Student: What is the target?

Tutor: It is a HalOD1 output domain-containing protein from Haloarcula, possibly just one domain of it.

Student: Here are the starting sequences.

Target: MTTSSGGSEGFRVGAGESPGDAVLRCVAAEKGCEVLDLAPLQDTIDVHALDQLFEAPGVEALEFSYEGFDVSVEPDRIYLTEQQ

Antibody Fv: VH: DVQLQESGPSLVKPSQTLSLTCSVTGDSITNNLWSWIRKFPGNRLEYMGFVFFNGITLYNPSLKSRISITRDTSKNQYYLDLNSVTTEDTATYYCANNGFRYWGQGTLVTVSA VL: DIVLTQSPATLSVTPGNSVSLSCRASQSVSNRLHWYQQKSHESPRLLIKYASTLLSGIPSRFSGSGSGTDFTLSINSVETEDFGMYFCQQFKDNSGTFGGGTKLEIK

The predicted pose of the binder on its target:
């Protein structure tokens, strides 16, 4: 069973917030925990590379699995779908 | 501290494949995205594409059928292959990374019979 | 098919004066626009990302503004080291289109 979070518009990436930090914030919020309780995002994806990706031409989304979610990162939004 | 250097032939014949190497020092190519950009005579720049740390590539649609960007992590190098070149592919070719903050010095490739 | 039109093609200025360079997109690119400088015989250098964010190490006399289709690079009190070519680039789609450039030269 798959659920999505942040409604139809997903979670907004904040002004000045990096994609990596946004992923951590959104996943922690959805799990009801603190960011420090999560597995290091770096173990799943190079956080520096993730942050730089959306400065390159035409990147619309990057998808990966993290902390029991299918995570879709877009330039301004993050979508989480709980894995079963 | 990050340095990029292009290398390869300066002259390629029409219909052949243009193949270039970007050698990277001061950073590992497994941790970033790596791009190619070219500058035509007359100062027109064209973005060509990138390869991401996990092997995903994204190319300029104008080049999609002809371009391939690959890497060799053991050599800390990434590559451009541009197939079926014509004289219109004559340009200075640059490799770049990190949101285009670090660029190589550029290498002129002339396509001529 | 996003086209970026830069104007003017050439801008002559006496050092110490201020200038503005225009980049106009054929359709909205939101804030997905970079500005570059390229001096003679050098590689391009990124100055501004996301239309208005000045990169670390770039002099504060450089600034960018605009969104959508109209963008401006401003240089307050031009210095002799600023002469060269300036390019805008959209990164909304994977064409990554560059403008044709503005040459900034000494008057």
């Amino acid at each position: 069973m798959t659920t999505s979070s942040g409604g139809s518009e997903g979670f907004r990436v904040g002004a000045g917030e990096s994609p990596g930090d946004a992923v951590l914030r959104c996943v922690a919020a959805e799990k009801g925990c603190e960011v420090l309780d999560l597995a290091p995002l770096q173990d799943t994806i190079d956080v520096h590379a993730l942050d730089q990706l959306f400065e390159a031409p035409g990147v619309e989304a990057l998808e990966f699995s993290y902390e029991g979610f299918d995570v879709s990162v877009e330039p301004d939004r993050i979508y989480l779908t709980e894995q079963q | 501290d990050v340095q990029l250097q292009e290398s390869g032939p300066s002259l390629v014949k029409p219909s052949q494949t243009l193949s270039l190497t970007c050698s990277v020092t001061g950073d590992s190519i497994t941790n970033n995205l790596w791009s190619w950009i070219r500058k035509f005579p007359g100062n027109r720049l064209e973005y060509m594409g990138f390869v991401f740390f996990n092997g995903i590539t994204l190319y300029n649609p104008s080049l999609k059928s002809r371009i391939s960007i690959t890497r060799d992590t053991s050599k800390n190098q990434y590559y451009l292959d541009l197939n079926s070149v014509t004289t219109e592919d004559t340009a200075t070719y640059y490799c770049a990374n990190n949101g285009f903050r670090y660029w190589g010095q550029g290498t002129l490739v002339t396509v001529s019979a | 098919d996003i086209v970026l039109t830069q104007s003017p093609a050439t801008l002559s200025v006496t050092p110490g004066n201020s200038v503005s360079l225009s980049c106009r997109a054929s359709q909205s690119v939101s804030n997905r626009l970079h500005w570059y400088q390229q001096k003679s015989h050098e590689s391009p250098r990124l100055l501004i990302k996301y239309a208005s964010t000045l990169l670390s190490g770039i002099p504060s006399r450089f600034s960018g503004s605009g969104s959508g289709t109209d963008f401006t690079l401003s240089i307050n009190s031009v210095e002799t080291e600023d002469f060269g070519m300036y390019f805008c680039q959209q990164f909304k789609d994977n064409s990554g289109t560059f403008g044709g450039g503005t040459k900034l030269e000494i008057k």

Where is the site?

Tutor: It centers on a helical stretch from A49 to E55 and the loop from A56 to V59, with I45, D46, L62, P75 and D76 nearby. All complexes here are models, and every binding outcome is predicted from them rather than measured. HC and LC mark the antibody's heavy and light chains, each numbered sequentially; residues without a prefix are the target's.

Student: The first variant combines HC N32S, HC F53Y and HC I56Y. HC N32 grazes H48 and A49, HC F53 rests on I45 and A49, and HC I56 has no steady contact. What happens?

Tutor: It outperforms the starting design in silico and becomes the current lead. HC S32 hydrogen-bonds to Q52, HC Y53 lies against D46 and A49, and HC Y56 stays clear, while HC R101 loses its salt bridge to E55. Hydroxyl groups may suit this partly polar patch, but no substitution can be credited individually.

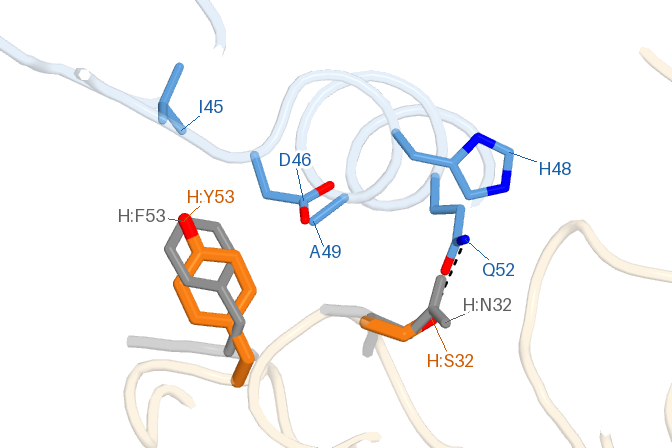
HC F53Y and HC N32S near I45, D46, H48, A49 and Q52, with old side chains gray, new ones orange and target residues blue. Dashes in these pictures mark polar contacts in a single prediction; the description keeps to bonds found in a majority of the models.

Student: What about HC L33I with LC Y50F? HC L33 contacts Q52 and L53; LC Y50 leans on E55 and hydrogen-bonds to the F54 backbone.

Tutor: In silico it matches the current lead, which stays. HC I33 keeps the same partners. LC F50 still meets E55 but lacks the hydroxyl for the hydrogen bond, and the HC R101 salt bridge returns. That bond seems dispensable, or its loss is offset.

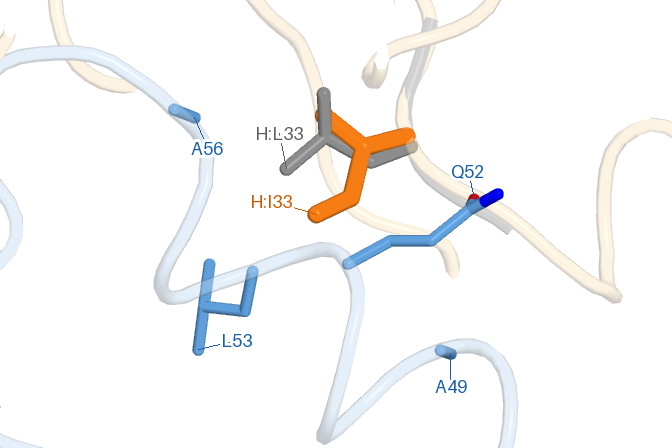
HC L33I beside A49, Q52, L53 and A56.

Student: And LC K49E? This framework lysine lies against E55 and forms a salt bridge with it.

Tutor: The variant underperforms badly in silico, and no reliable binding pose emerges. Reversing the charge probably turns attraction to E55 into repulsion.

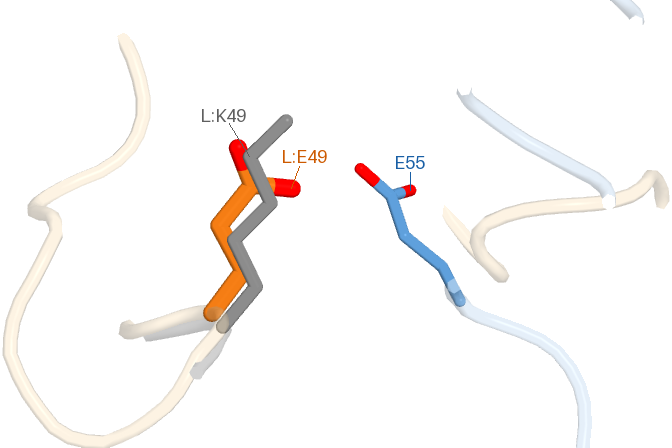
LC K49E near E55, with the variant laid onto the earlier design's pose.

Student: How about LC Q89Y and LC N94L in CDR-L3? LC Q89 only brushes P57, and LC N94 brushes P57 and G58.

Tutor: Together they underperform the current lead by a wide margin in silico. Both new residues remain peripheral. HC F50 shifts from V59 to P57, and HC L58 loses G58 and V59, so the substitutions may unsettle how the target loop sits between the chains.

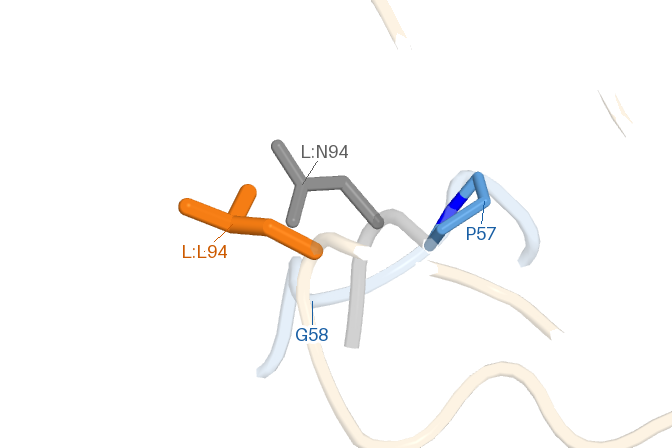
LC N94L near P57 and G58, with the old binder laid onto the new pose.

Student: Take HC G99Q, LC F91L and LC G96S. The glycines skim E55 and P57, respectively. LC F91 covers E55, A56 and P57, and its backbone hydrogen-bonds to that of G58.

Tutor: This variant underperforms in silico. HC Q99 hydrogen-bonds to E55 and LC S96 meets P57, but LC L91 keeps only P57 and the backbone bond. Among other shifts, the HC S32 bond to Q52 and the LC R32 salt bridge to D76 disappear. The new contacts apparently fail to repay these losses.

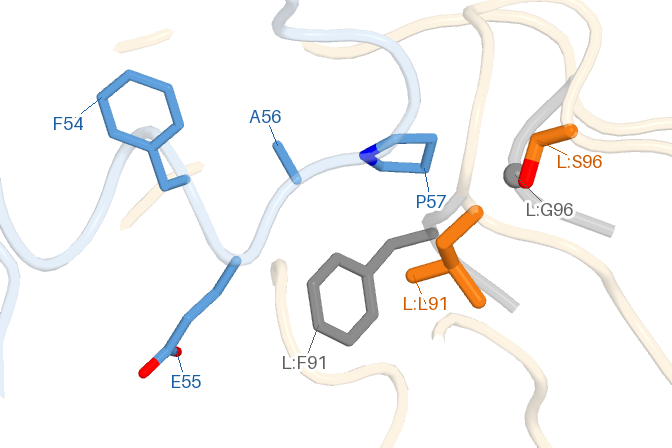
LC F91L and LC G96S beside F54, E55, A56 and P57.

Student: What of HC F50W, HC F100H and LC G96M? HC F50 sits on L53, A56 and V59, HC F100 has no steady contact in the current lead, and LC G96 skims P57.

Tutor: In silico the combination severely underperforms, with no dependable pose. Tryptophan and methionine add bulk near the target loop, so crowding is plausible, though the cause is not isolated.

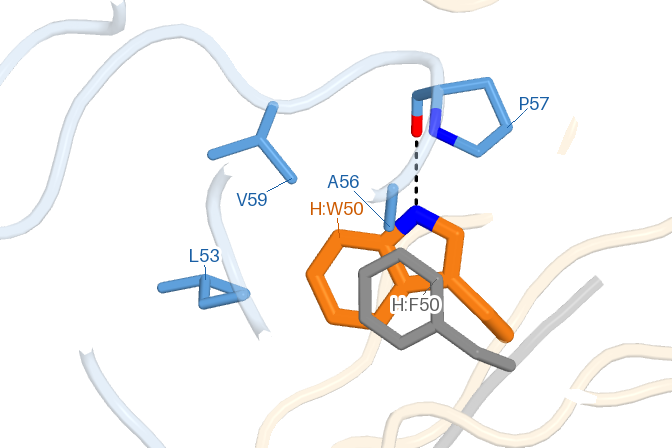
HC F50W near L53, A56, P57 and V59.

Student: Suppose we make HC Y53K, where the tyrosine rests on D46 and A49?

Tutor: That underperforms the current lead in silico. Lysine touches D46 without forming a salt bridge and loses A49. The ring's broad surface probably offers more here than a positive charge does.

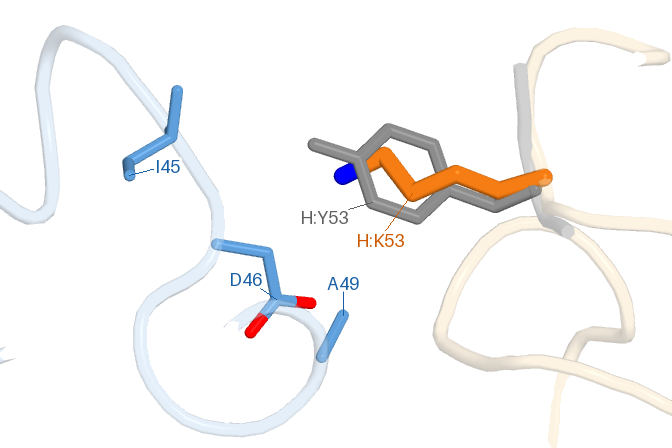
HC Y53K beside I45, D46 and A49.

Student: How do LC R32K and LC F91Y fare? The arginine forms a salt bridge with D76, and the phenylalanine spans E55 to P57, with its backbone bond to G58.

Tutor: The pair underperforms in silico. LC K32 makes no steady contact, LC Y91 loses A56, and LC Y50 loses its bond to F54, although HC Y53 picks up I45. The shorter lysine may struggle to reach D76, but the added hydroxyl could also matter.

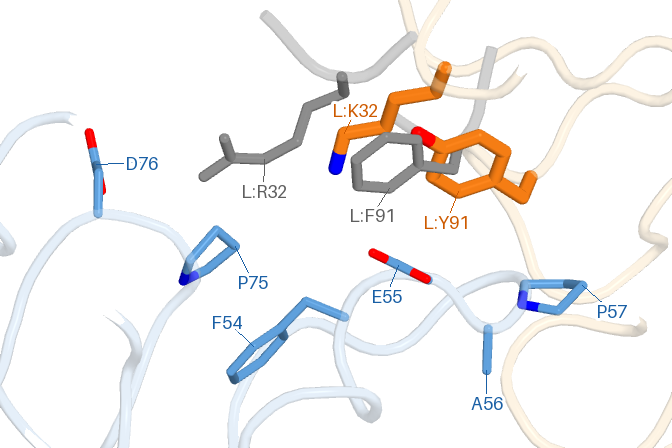
LC F91Y and LC R32K with F54, E55, A56, P57, P75 and D76.

Student: And HC F100Y alone, at a position with no steady contact?

Tutor: It runs level in silico, so the current lead stands. The tyrosine just grazes P57, suggesting that its hydroxyl is tolerated but adds little.

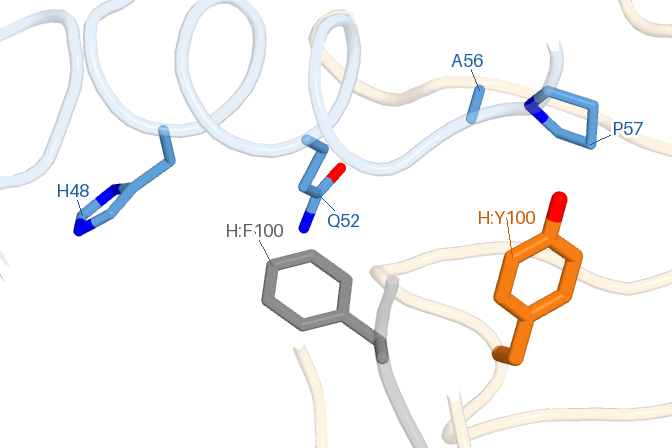
HC F100Y near H48, Q52, A56 and P57.

Student: HC I29N changes a CDR-H1 residue that also has no steady contact. What is predicted?

Tutor: It outperforms in silico and takes over as the current lead. HC N29 has no lasting contact either; elsewhere, HC F100 gains A56, and LC K49 stops packing against E55 while keeping the salt bridge. These contacts do not explain the gain, which may come from the loop's shape.

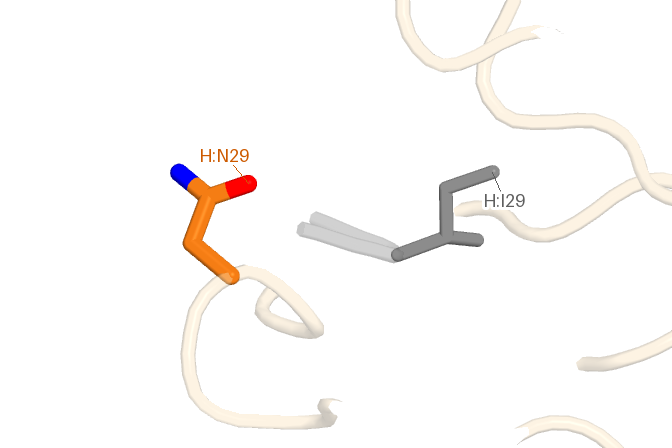
HC I29N, with the old binder laid onto the new pose and no target residue close enough to draw.

Student: Consider HC F52N, HC Y56A and LC R32K. HC F52 lies on A49 and L53, HC Y56 is clear of the target, and LC R32 bonds to D76 and the P75 backbone.

Tutor: The variant underperforms heavily in silico. None of the new residues holds a contact. HC F50 loses L53, HC L58 loses V59, and HC Y53 moves from A49 to E63. Stripping aromatic cover from the helix while losing the D76 salt bridge probably lets the binder slip.

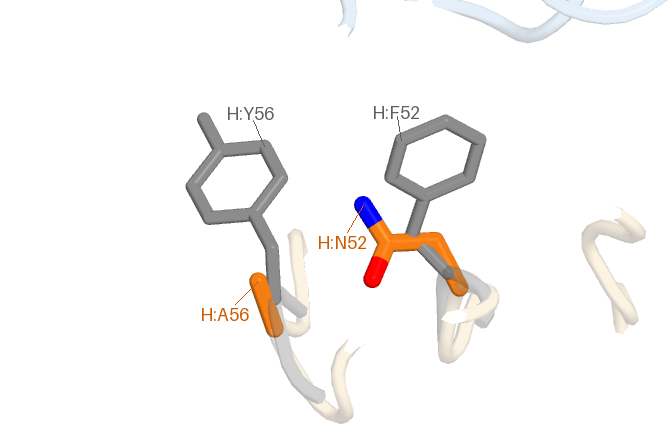
HC F52N and HC Y56A, with the old binder laid onto the new pose and no target residue close enough to draw.

Student: What does HC L58S do? The leucine leans on G58 and V59.

Tutor: There is no clear difference in silico, and the current lead is retained. Serine gives up those contacts and merely brushes P57, so this hydrophobic packing appears to contribute little.

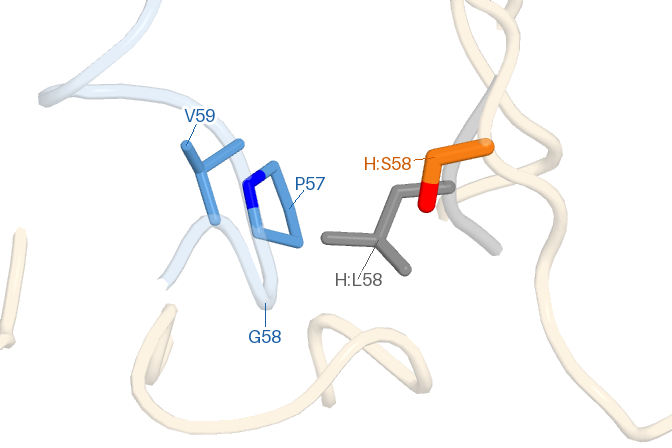
HC L58S near P57, G58 and V59.

Student: And HC N98D with LC F91N? HC N98 hydrogen-bonds to Q52, and LC F91 still covers E55 to P57 and bonds to G58.

Tutor: In silico, these underperform the current lead. HC D98 keeps Q52. LC N91 keeps A56, P57 and G58 and bonds to the E55 backbone, which LC H34 lets go. LC R32 trades P75 and D76 for the F54 backbone. Losing the ring may disturb its neighbors, though an extra negative charge near an acidic site could also hurt.

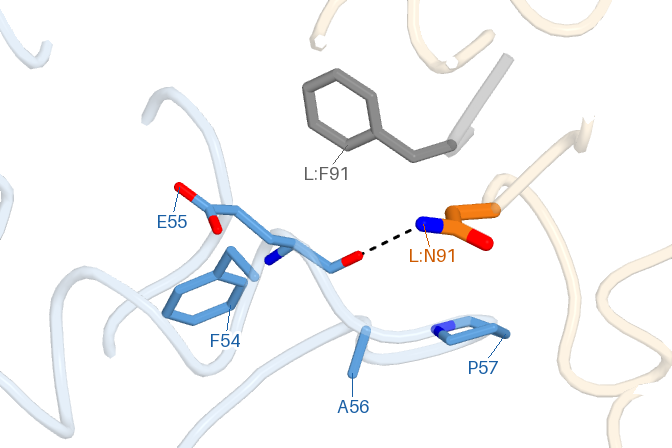
LC F91N beside F54, E55, A56 and P57.

Student: How about HC Y53E, HC G99P and HC R101K? HC Y53 rests on A49, HC G99 skims Q52 and E55, and HC R101 forms a salt bridge with E55.

Tutor: They are on a par with the current lead in silico and are not adopted. HC E53 puts a like charge near D46, HC K101 has no steady contact, and HC N98 loses Q52. However, HC P99 nestles against Q52, E55 and A56, which may offset those costs.

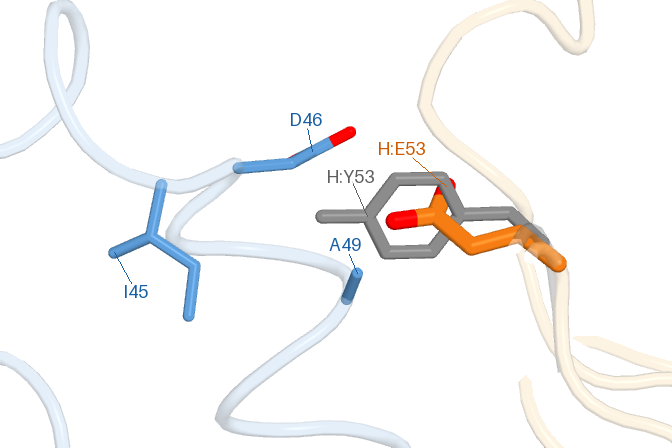
HC Y53E near I45, D46 and A49.

Student: What about HC W34R and LC D93G? The tryptophan has no steady target contact, and the aspartate makes a backbone-to-backbone hydrogen bond with G58.

Tutor: This variant outperforms in silico, becoming the current lead. HC R34 stays off the target, and LC G93 preserves the bond, which needs no side chain. HC N29 now hydrogen-bonds to D46 and HC F52 reaches L62, while HC L33 loses A56 and HC N98 loses Q52. Both substitutions make the binder more positive, perhaps suiting this acidic target, but their effects are not separated.

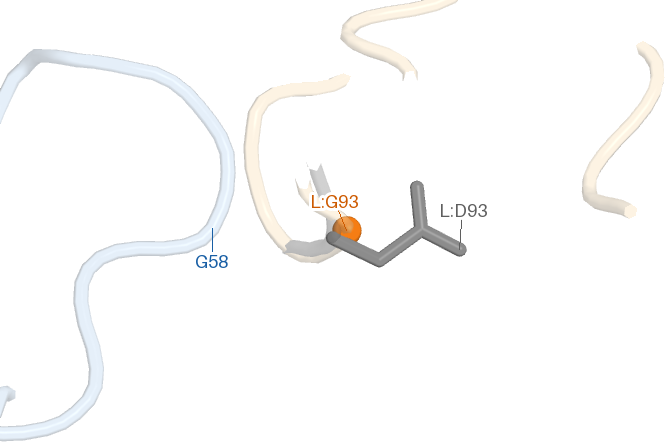
LC D93G beside G58.

Student: And LC R32K by itself? The arginine now lies against P75 and forms its salt bridge with D76.

Tutor: It underperforms sharply in silico. Lysine loses D76 and only grazes P75, while HC N29 loses D46 and HC L33 loses Q52. Charge alone seems insufficient: arginine's reach and flat guanidinium group probably help hold the whole pose.

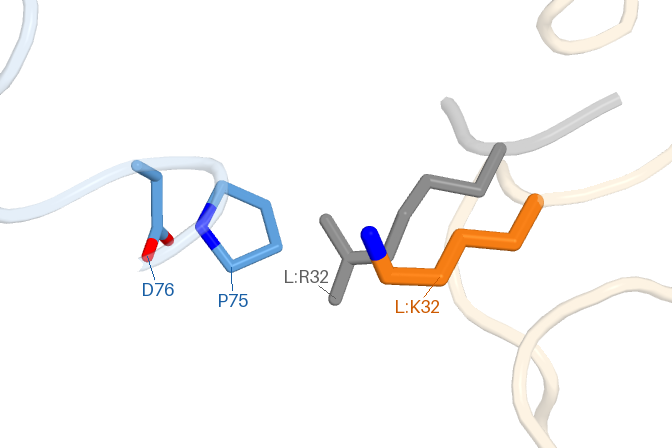
LC R32K near P75 and D76.

Student: What if LC R32K comes with HC L58K? The arginine has those same partners, and the leucine contacts G58 and V59.

Tutor: The pair underperforms in silico, though less severely than LC R32K alone. LC K32 again misses D76, and HC K58 only brushes P57, G58 and E60. A positive charge near E60 might soften the loss, but no salt bridge appears.

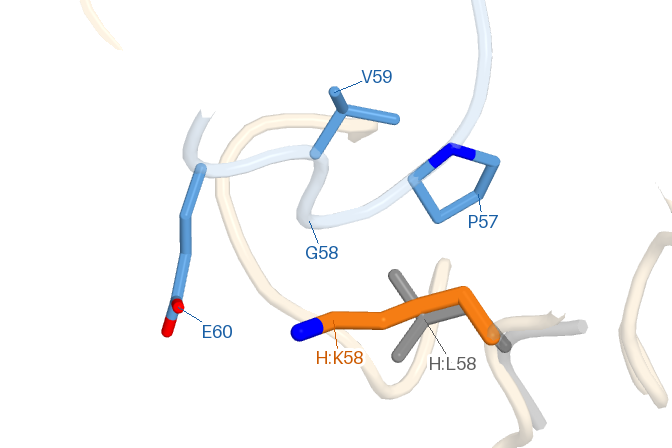
HC L58K near P57, G58, V59 and E60.

Student: Which design comes out best overall?

Tutor: The one carrying HC I29N, HC N32S, HC W34R, HC F53Y, HC I56Y and LC D93G. It far outperforms the start in silico, with a confidently predicted interface.

Final design: VH: DVQLQESGPSLVKPSQTLSLTCSVTGDSNTNSLRSWIRKFPGNRLEYMGFVFYNGYTLYNPSLKSRISITRDTSKNQYYLDLNSVTTEDTATYYCANNGFRYWGQGTLVTVSA VL: DIVLTQSPATLSVTPGNSVSLSCRASQSVSNRLHWYQQKSHESPRLLIKYASTLLSGIPSRFSGSGSGTDFTLSINSVETEDFGMYFCQQFKGNSGTFGGGTKLEIK

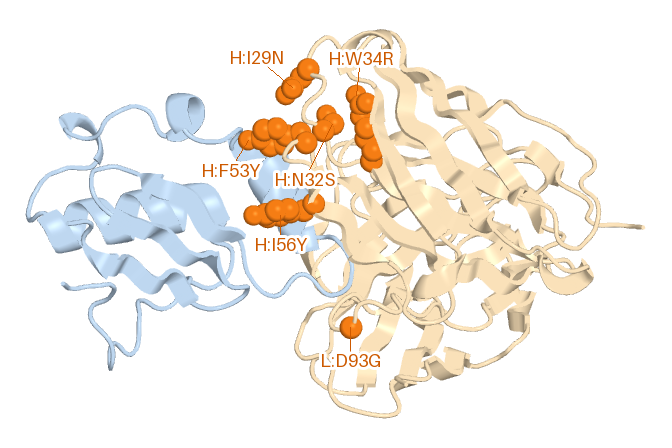
The whole final complex, with the target pale blue, the binder pale orange and side chains that differ from the start as orange spheres.

Student: So what does this target want from a binder?

Tutor: The predictions most clearly favor lysine at LC 49 facing E55 and arginine at LC 32 facing D76. They also favor phenylalanines at HC 50, HC 52 and LC 91, covering the nonpolar surface from A49 to V59, although those positions change only alongside others.

Near D46, the best model uses tyrosine at HC 53 and hydrogen-bonding asparagines at HC 29 and HC 31. LC 91 and LC 93 bond to G58 through their backbones, and glycine suffices at LC 93. HC 58 tolerates serine, and HC 100 tolerates tyrosine.

The predictions argue against a negative charge at LC 49, lysine at LC 32 or HC 53 and, more tentatively, extra bulk from CDR-L3 or HC 50 around the P57 loop.